Engineer: The site on the chaperone NapD, from Rhodobacterales, is mostly strand surface with a loop alongside. It mixes hydrophobic side chains with serines and charged groups. How does a nanobody cover the greasy parts while satisfying the polar ones?

The target sequence is: MTEVVHISSLLLRADPQKFEQILAEVAKIEMAEVPLSDPSGKIIVTLETENQSAIVEALTQLQLLDGVVSASLVYHQTD

The starting nanobody is: QVQLVESGGGSVQAGGSLRLSCAASGSTSGIFLMAWFRQAPGKGREGVAVIVGGTHYADAVKGRFTISQDNAKNTLYLQMNSLKPEDTAMYYCAAESWDGPRVGSDGIDIYGYWGQGTQVTVSS

Modelled complex:
Amino acid sequence: MTEVVHISSLLLRADPQKFEQILAEVAKIEMAEVPLSDPSGKIIVTLETENQSAIVEALTQLQLLDGVVSASLVYHQTD
Amino acid sequence: QVQLVESGGGSVQAGGSLRLSCAASGSTSGIFLMAWFRQAPGKGREGVAVIVGGTHYADAVKGRFTISQDNAKNTLYLQMNSLKPEDTAMYYCAAESWDGPRVGSDGIDIYGYWGQGTQVTVSS
């Protein structure tokens, strides 16, 4: 079965002192890649998912990591 | 500190093309994320296209719009083809830098730097 692939990019903003720890946690997420990051705590995560609900689940998981201040889709701007 | 200035907006007939430019100046070496947003009258601001490692497009513009950049000139472009009246909006350039502003307490504001916008009007 050929799945429809949804590709989404997130920006994580994290405590710089936990930068390496957070990268290690993101590396455990099977659907996720980190094409760009910086020790300032800003991390781009790309997700390849089979549906939209998987994106929301991954976003929630990333937001709950210790030291992550925010995780947001790069398309989104509140208001 | 980054300043963004858009240009290239204007009026065009449906089916026409426009090319928007966004010039970035100031401390541009840390910019890692750039995008075009738009806001139509009476609507919220929406993402149009983003360049970060790769390119991302809103469904409404896929196949018609192309985002690109010239890193040597610190310039972001949006090539807009097959324009439709529903593309009428103020188009904004946005950027985020490794050393940019921190996210506010209630915000999911990804982009710390914004241009003033350039108006695109597509008549039928």

Analyst: Every structure and binding effect here is a computed prediction, not a measurement. Numbering runs sequentially along each chain, without an antibody scheme. At the start, the binder's CDR1 lays Phe32 against target Leu11, Lys42 and Ile44. In CDR2, His56 hydrogen-bonds to target Ser9. In CDR3, Glu96 forms salt bridges with target Arg13 and Lys42, while Trp98 lies along the target's Leu36 to Asp38 loop.

Engineer: What does the mutation I110V do in the binder's CDR3?

Analyst: Predicted affinity is essentially unchanged. Valine gives up isoleucine's contact with target Ser72 but keeps Leu11, Val74 and the backbone hydrogen bond to Arg13, and binder Tyr111 now leans on Val74. The extra carbon seems dispensable. The starting design remains the running best.

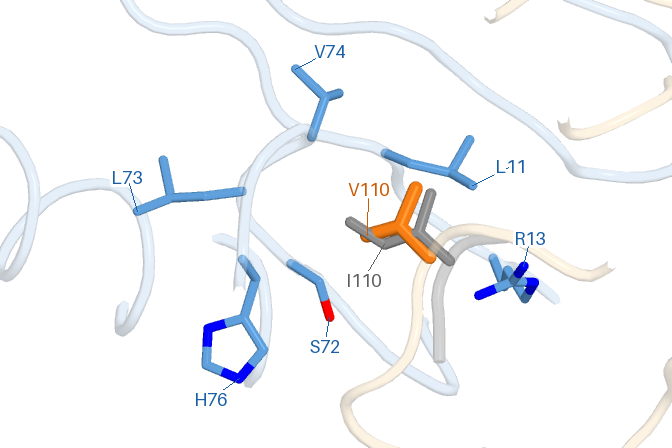
I110V near target Leu11, Arg13, Ser72 and Val74, with the old side chain gray, the new one orange and target residues blue. Only one of the repeated predictions is pictured each time, with dashes for its possible hydrogen bonds; the text counts only contacts that most of the models share.

Engineer: What about F32W in CDR1 with D99E in CDR3?

Analyst: Predicted affinity falls sharply, and the variant has no reliable placement on the target. Binder Phe32 sits among target Leu11, Lys42 and Ile44, whereas Asp99 has no stable contact. A larger ring may crowd that spot, though the mutations are not separated. Neither is kept.

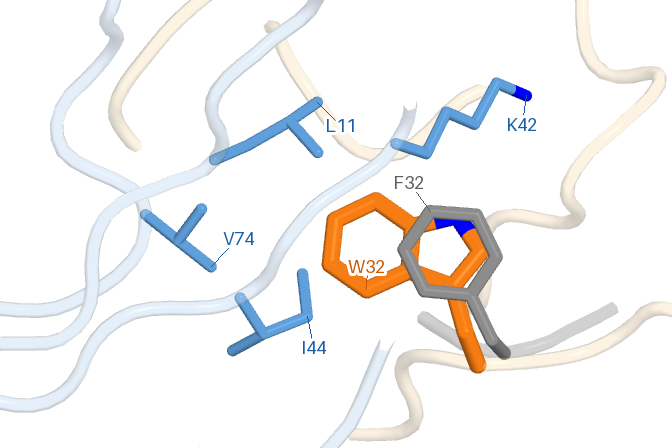
F32W beside target Leu11, Lys42, Ile44 and Val74.

Engineer: And E96N with D109L, both in CDR3?

Analyst: They are predicted to diminish binding greatly, leaving the binding geometry uncertain. Neutral asparagine cannot reproduce the salt bridges from binder Glu96 to target Arg13 and Lys42, and leucine removes another acid at the edge of Arg13. Lost charge pairing is a plausible cause, and both acids stay.

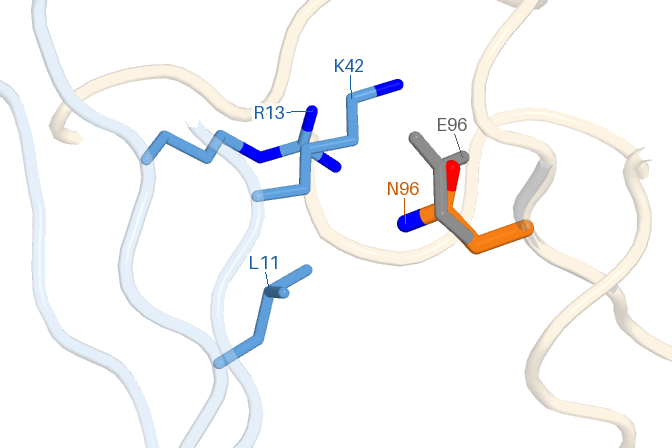
E96N laid onto the earlier design's pose, with target Leu11, Arg13 and Lys42.

Engineer: How do G53A and G54L fare in CDR2?

Analyst: Predicted affinity rises. Binder Gly53 only grazes target Leu36, but alanine rests against Pro35. Gly54 has no lasting contact, while leucine brushes target Ile7, Ser9 and Thr46. The pair probably adds nonpolar cover and may stiffen the loop. This variant becomes the running best.

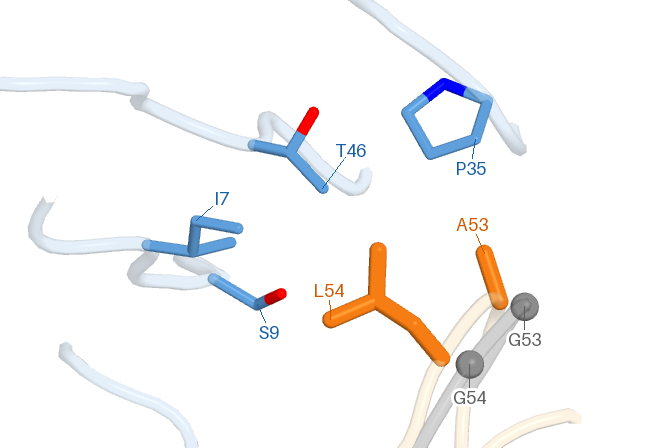
G53A and G54L near target Ile7, Ser9, Pro35 and Thr46.

Engineer: From there, what happens with L54R in CDR2 and Y111V in CDR3?

Analyst: Predicted affinity falls steeply, and no dependable pose emerges. Arginine puts a charge where binder Leu54 skims target Ile7 and Thr46. Valine lacks the hydroxyl with which Tyr111 bonds to the backbone of target Val74. Either could be responsible, and both are discarded.

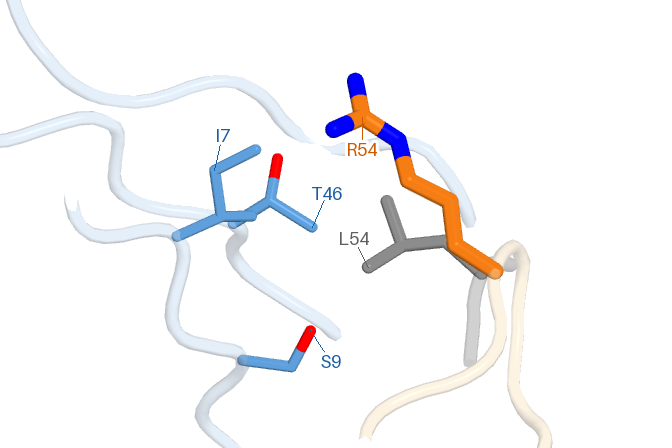
L54R laid onto the earlier design's pose, with target Ile7, Ser9 and Thr46.

Engineer: What comes of W98S and I110Q in CDR3?

Analyst: The pair is predicted to diminish binding, with the docking left in doubt. Binder Trp98 covers target Leu36, Ser37, Asp38 and Lys42, and Ile110 meets Leu11 and Val74. Both become more polar, which likely sacrifices hydrophobic burial. The running best stands.

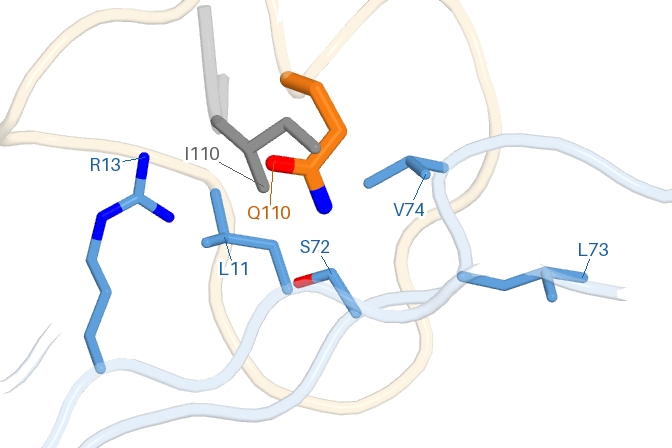
I110Q near target Leu11, Arg13, Ser72 and Val74.

Engineer: Suppose the variant carries L33E in CDR1 and G107M in CDR3?

Analyst: There is a large fall in predicted affinity, and the model cannot settle on a pose. Binder Leu33 touches target Val74, a poor partner for a carboxylate. Gly107 has no steady contact, but methionine could disturb the loop's shape. Neither mutation goes forward.

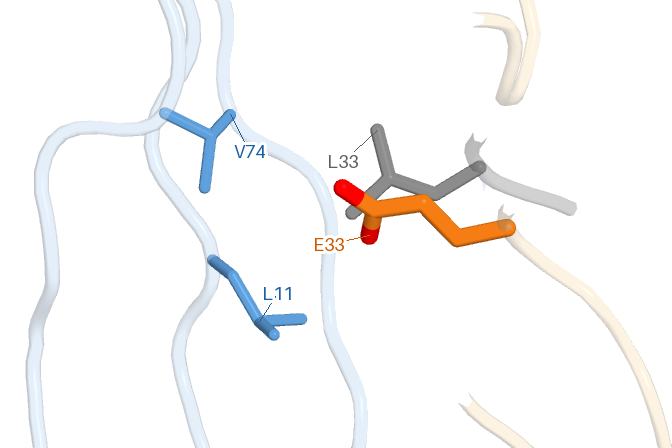
L33E beside target Leu11 and Val74.

Engineer: What is the effect of H56Y in CDR2?

Analyst: It is predicted to boost binding greatly. Binder His56 already lies against target Ile7, Ser8, Ser9 and Tyr75 and hydrogen-bonds to Ser9. Tyrosine keeps all that, reaches Gln77 and adds a bond to the Ser9 backbone. Its longer ring and hydroxyl appear to suit this partly polar strand surface. Elsewhere, binder Ala53 gains target Leu36, while Val50 and Tyr111 let go of Val74. This is the new running best.

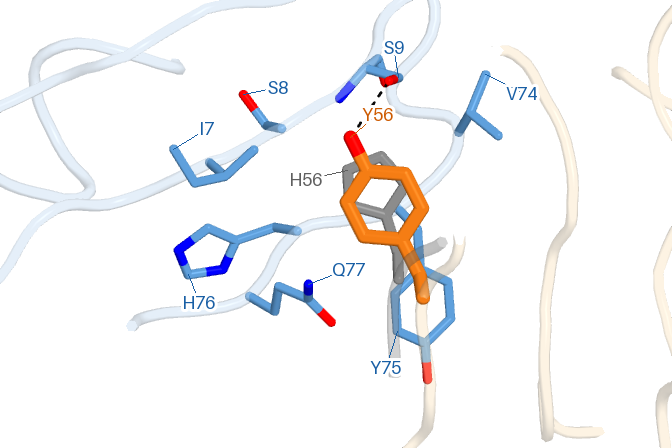
H56Y among target Ile7, Ser8, Ser9, Tyr75 and Gln77.

Engineer: How about G100S and R102N in CDR3?

Analyst: Predicted affinity rises with this pair. Binder Ser100 keeps the glycine's backbone bond to target Lys42. Arg102 only skirts target Arg13, Ala14 and Val69, whereas Asn102 makes a backbone bond to Arg13. Binder Gly104 and Ser105 gain backbone bonds to Arg13 and Ser72, although Glu96 loses its salt bridge to Lys42 and Ser97 its bond there. Removing a positive charge near Arg13 may let the loop settle closer, but neither mutation is tested alone. Both join the running best.

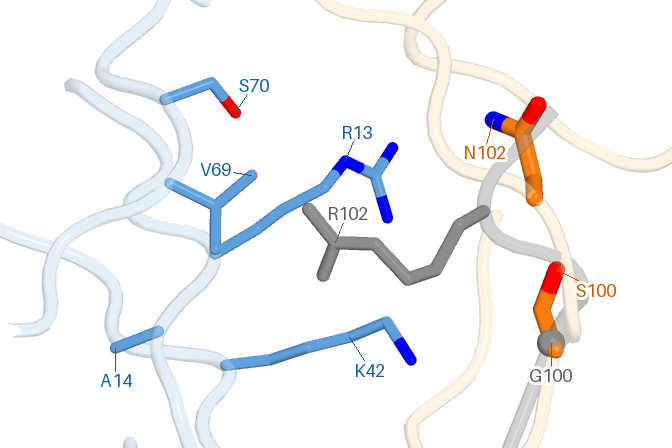
G100S and R102N near target Arg13, Ala14, Lys42 and Val69.

Engineer: What do V103E and G104E do in the same loop?

Analyst: Predicted affinity holds about level. Both glutamates just brush target Val69 and Ser70, and Glu103, like the valine, only grazes Arg13. The backbone bonds from binder Gly104 to Arg13 and from Tyr57 to Gln77 disappear. The acids find no salt bridge and seem merely tolerated, so they are not adopted.

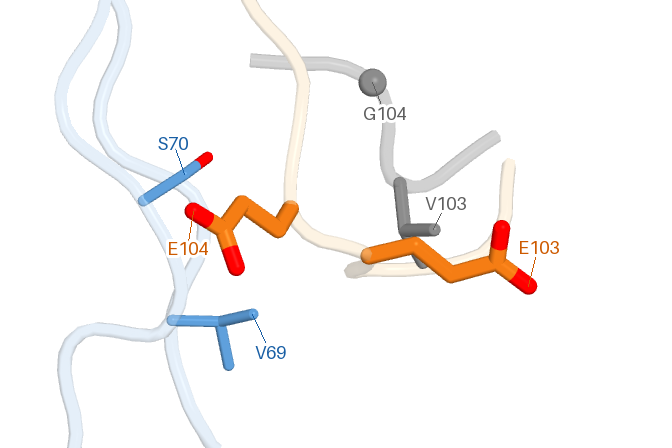
V103E and G104E near target Val69 and Ser70, with the old binder laid onto the new pose.

Engineer: And W98G together with D99G?

Analyst: These are predicted to diminish binding severely. Neither glycine holds a stable contact, so binder Trp98's coverage of the target loop goes, along with its backbone bonds to Ser40 and Lys42. The pose shifts: binder Phe32 leaves target Leu11 for Leu36 and Ser37, and Ser100 and Asn102 lose their backbone bonds. The missing ring and a floppier loop could both contribute. The running best is unchanged.

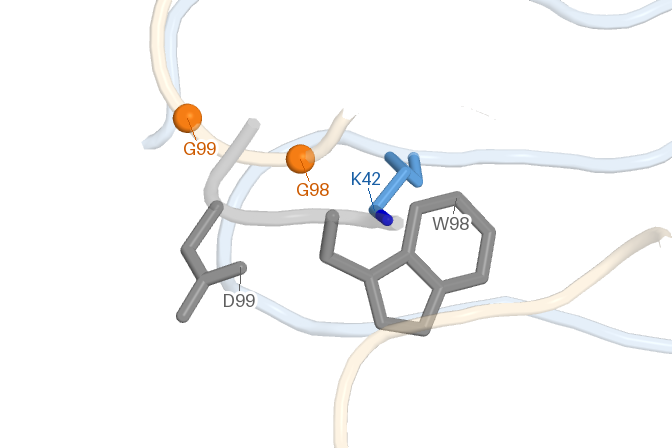
W98G and D99G near target Lys42, with the old binder laid onto the new pose.

Engineer: Where does L54F in CDR2 with S97P in CDR3 lead?

Analyst: To a large fall in predicted affinity. Binder Phe54 sits more firmly on target Thr46 than leucine does, and Pro97, like serine, hardly meets Lys42. Further along CDR3, Asn102 and Gly104 lose their backbone bonds to target Arg13, while Ser100 and Pro101 pick up bonds to it. Proline may be reshaping the loop, though these contacts do not clearly explain so large a loss. The variant is set aside.

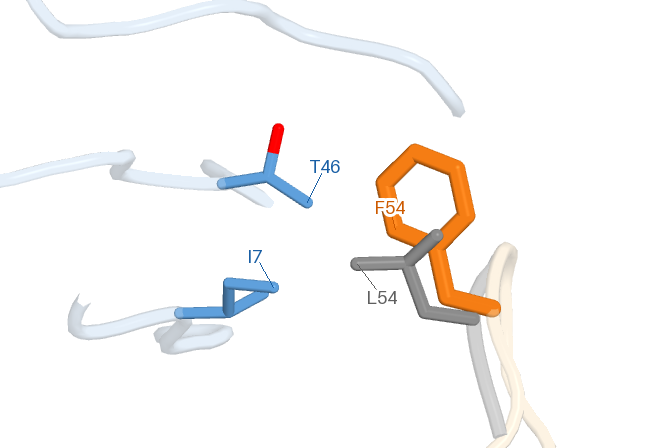
L54F beside target Ile7 and Thr46.

Engineer: What about Y56D in CDR2 with D99A in CDR3?

Analyst: Predicted affinity falls heavily. Binder Asp56 only grazes target Ile7 and Tyr75, losing tyrosine's broad contact and its hydrogen bonds to Ser8 and Ser9. Ala99 gives up only a faint touch on Lys42. The contacts point mainly to position 56, though that is an inference. Neither mutation is retained.

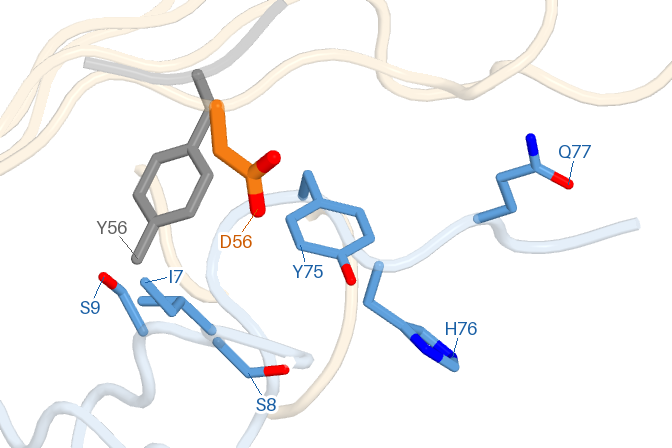
Y56D near target Ile7, Ser8, Ser9, Tyr75 and Gln77.

Engineer: How does W98S behave when paired with V103G?

Analyst: This combination is predicted to diminish binding substantially. Binder Ser98 keeps a backbone bond to target Lys42 but loses the one to Ser40 and the ring's contact with Leu36, Ser37, Asp38 and Lys42. Position 103 stays marginal to Arg13. Every variant lacking Trp98 does worse, which suggests the ring matters, although each has a second mutation. The running best holds.

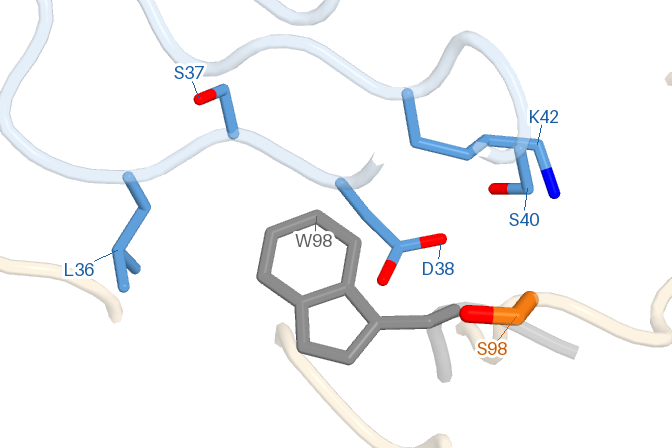
W98S beside target Leu36, Ser37, Asp38, Ser40 and Lys42.

Engineer: What follows from L33I in CDR1 and Y56F in CDR2?

Analyst: Predicted affinity falls. Binder Ile33 still meets target Val74, and Phe56 covers the same residues as tyrosine, but the hydrogen bonds to Ser8 and Ser9 vanish. That suggests the hydroxyl contributes, although isoleucine's different branching could also cost something. Leu33 and Tyr56 stay.

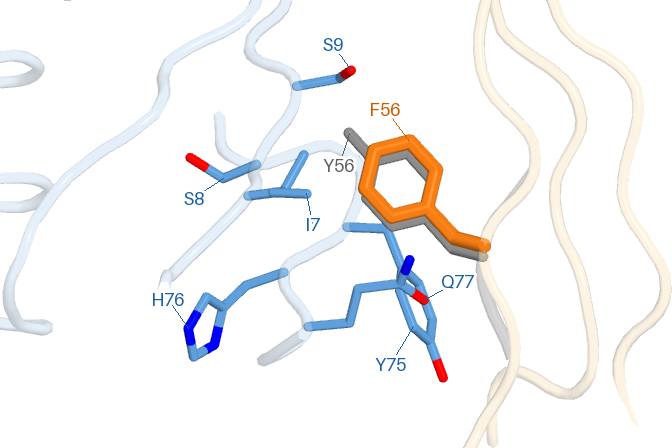
Y56F among target Ile7, Ser8, Ser9, Tyr75 and Gln77.

Engineer: And Y56P on its own?

Analyst: It is predicted to diminish binding drastically. Proline keeps none of tyrosine's contacts. Binder Tyr57 now touches target Tyr75 but loses its backbone bond to Gln77, and Ala53 leaves Pro35. The loss belongs to position 56, probably through both the missing aromatic side chain and a constrained backbone. Tyrosine remains.

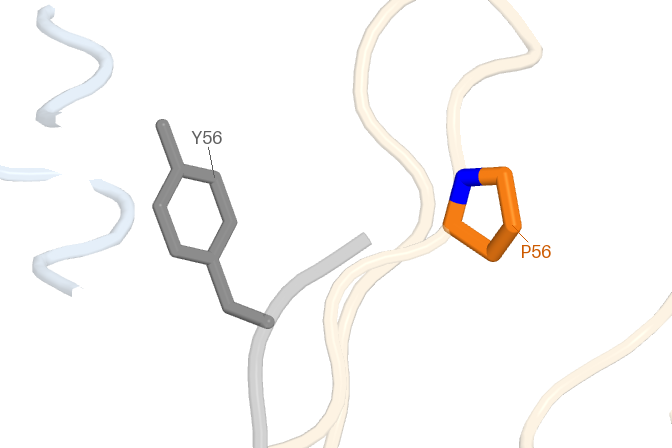
Y56P with the old binder laid onto the new pose, where no target residue is close enough to be drawn.

Engineer: What about A53Y with Y56F, both in CDR2?

Analyst: Predicted affinity falls a long way. Binder Tyr53 keeps alanine's contact with target Pro35 but not Leu36. Phe56 again lacks the hydrogen bonds and also loses touch with Ser8. The fall exceeds that with L33I and Y56F, hinting that bulk fits poorly at 53. The variant is not kept.

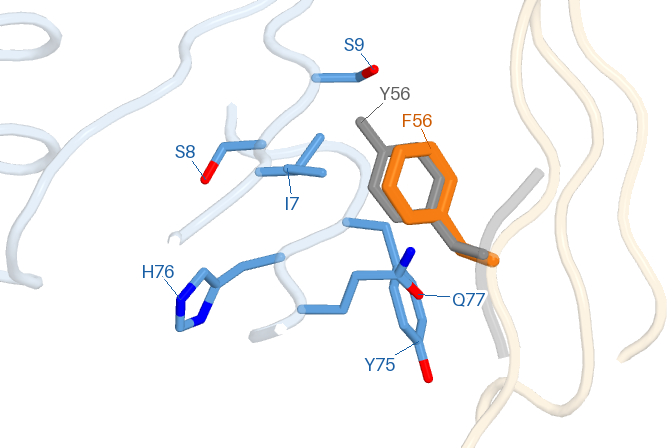
Y56F near target Ile7, Ser8, Ser9, Tyr75 and Gln77.

Engineer: Which design is best overall?

Analyst: The one carrying G53A, G54L, H56Y, G100S and R102N. Its predicted affinity is far above the start's, and its interface is modelled with confidence.

Its sequence is: QVQLVESGGGSVQAGGSLRLSCAASGSTSGIFLMAWFRQAPGKGREGVAVIVALTYYADAVKGRFTISQDNAKNTLYLQMNSLKPEDTAMYYCAAESWDSPNVGSDGIDIYGYWGQGTQVTVSS

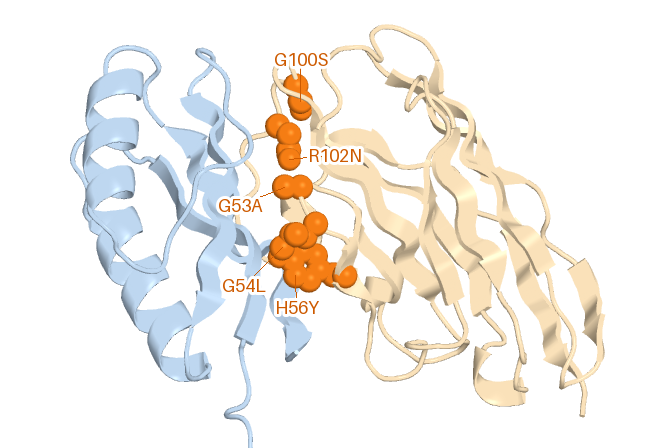
The whole final complex, with the target pale blue, the binder pale orange and side chains that differ from the start as orange spheres.

Engineer: So what does this target want from a binder?

Analyst: The predictions most clearly favor tyrosine at binder position 56, with its ring against target Ile7, Tyr75 and Gln77 and hydrogen bonds to Ser8 and Ser9. With less certainty, since the mutations come in pairs, they favor Trp98 over the Leu36 to Asp38 loop, Phe32 by Leu11 and Ile44, Leu33 on Val74, a small Ala53 with Leu54 beside it, and an acid at 96 facing Arg13. Isoleucine or valine serves at 110. Small neutral polar residues at 100 and 102 accompany a CDR3 backbone that bonds to Lys42, Arg13 and Ser72.

They argue against removing the rings at 56 and 98 or placing proline at 56, and more tentatively against proline at 97, extra bulk at 32 or 53, and charge at 33 or 54.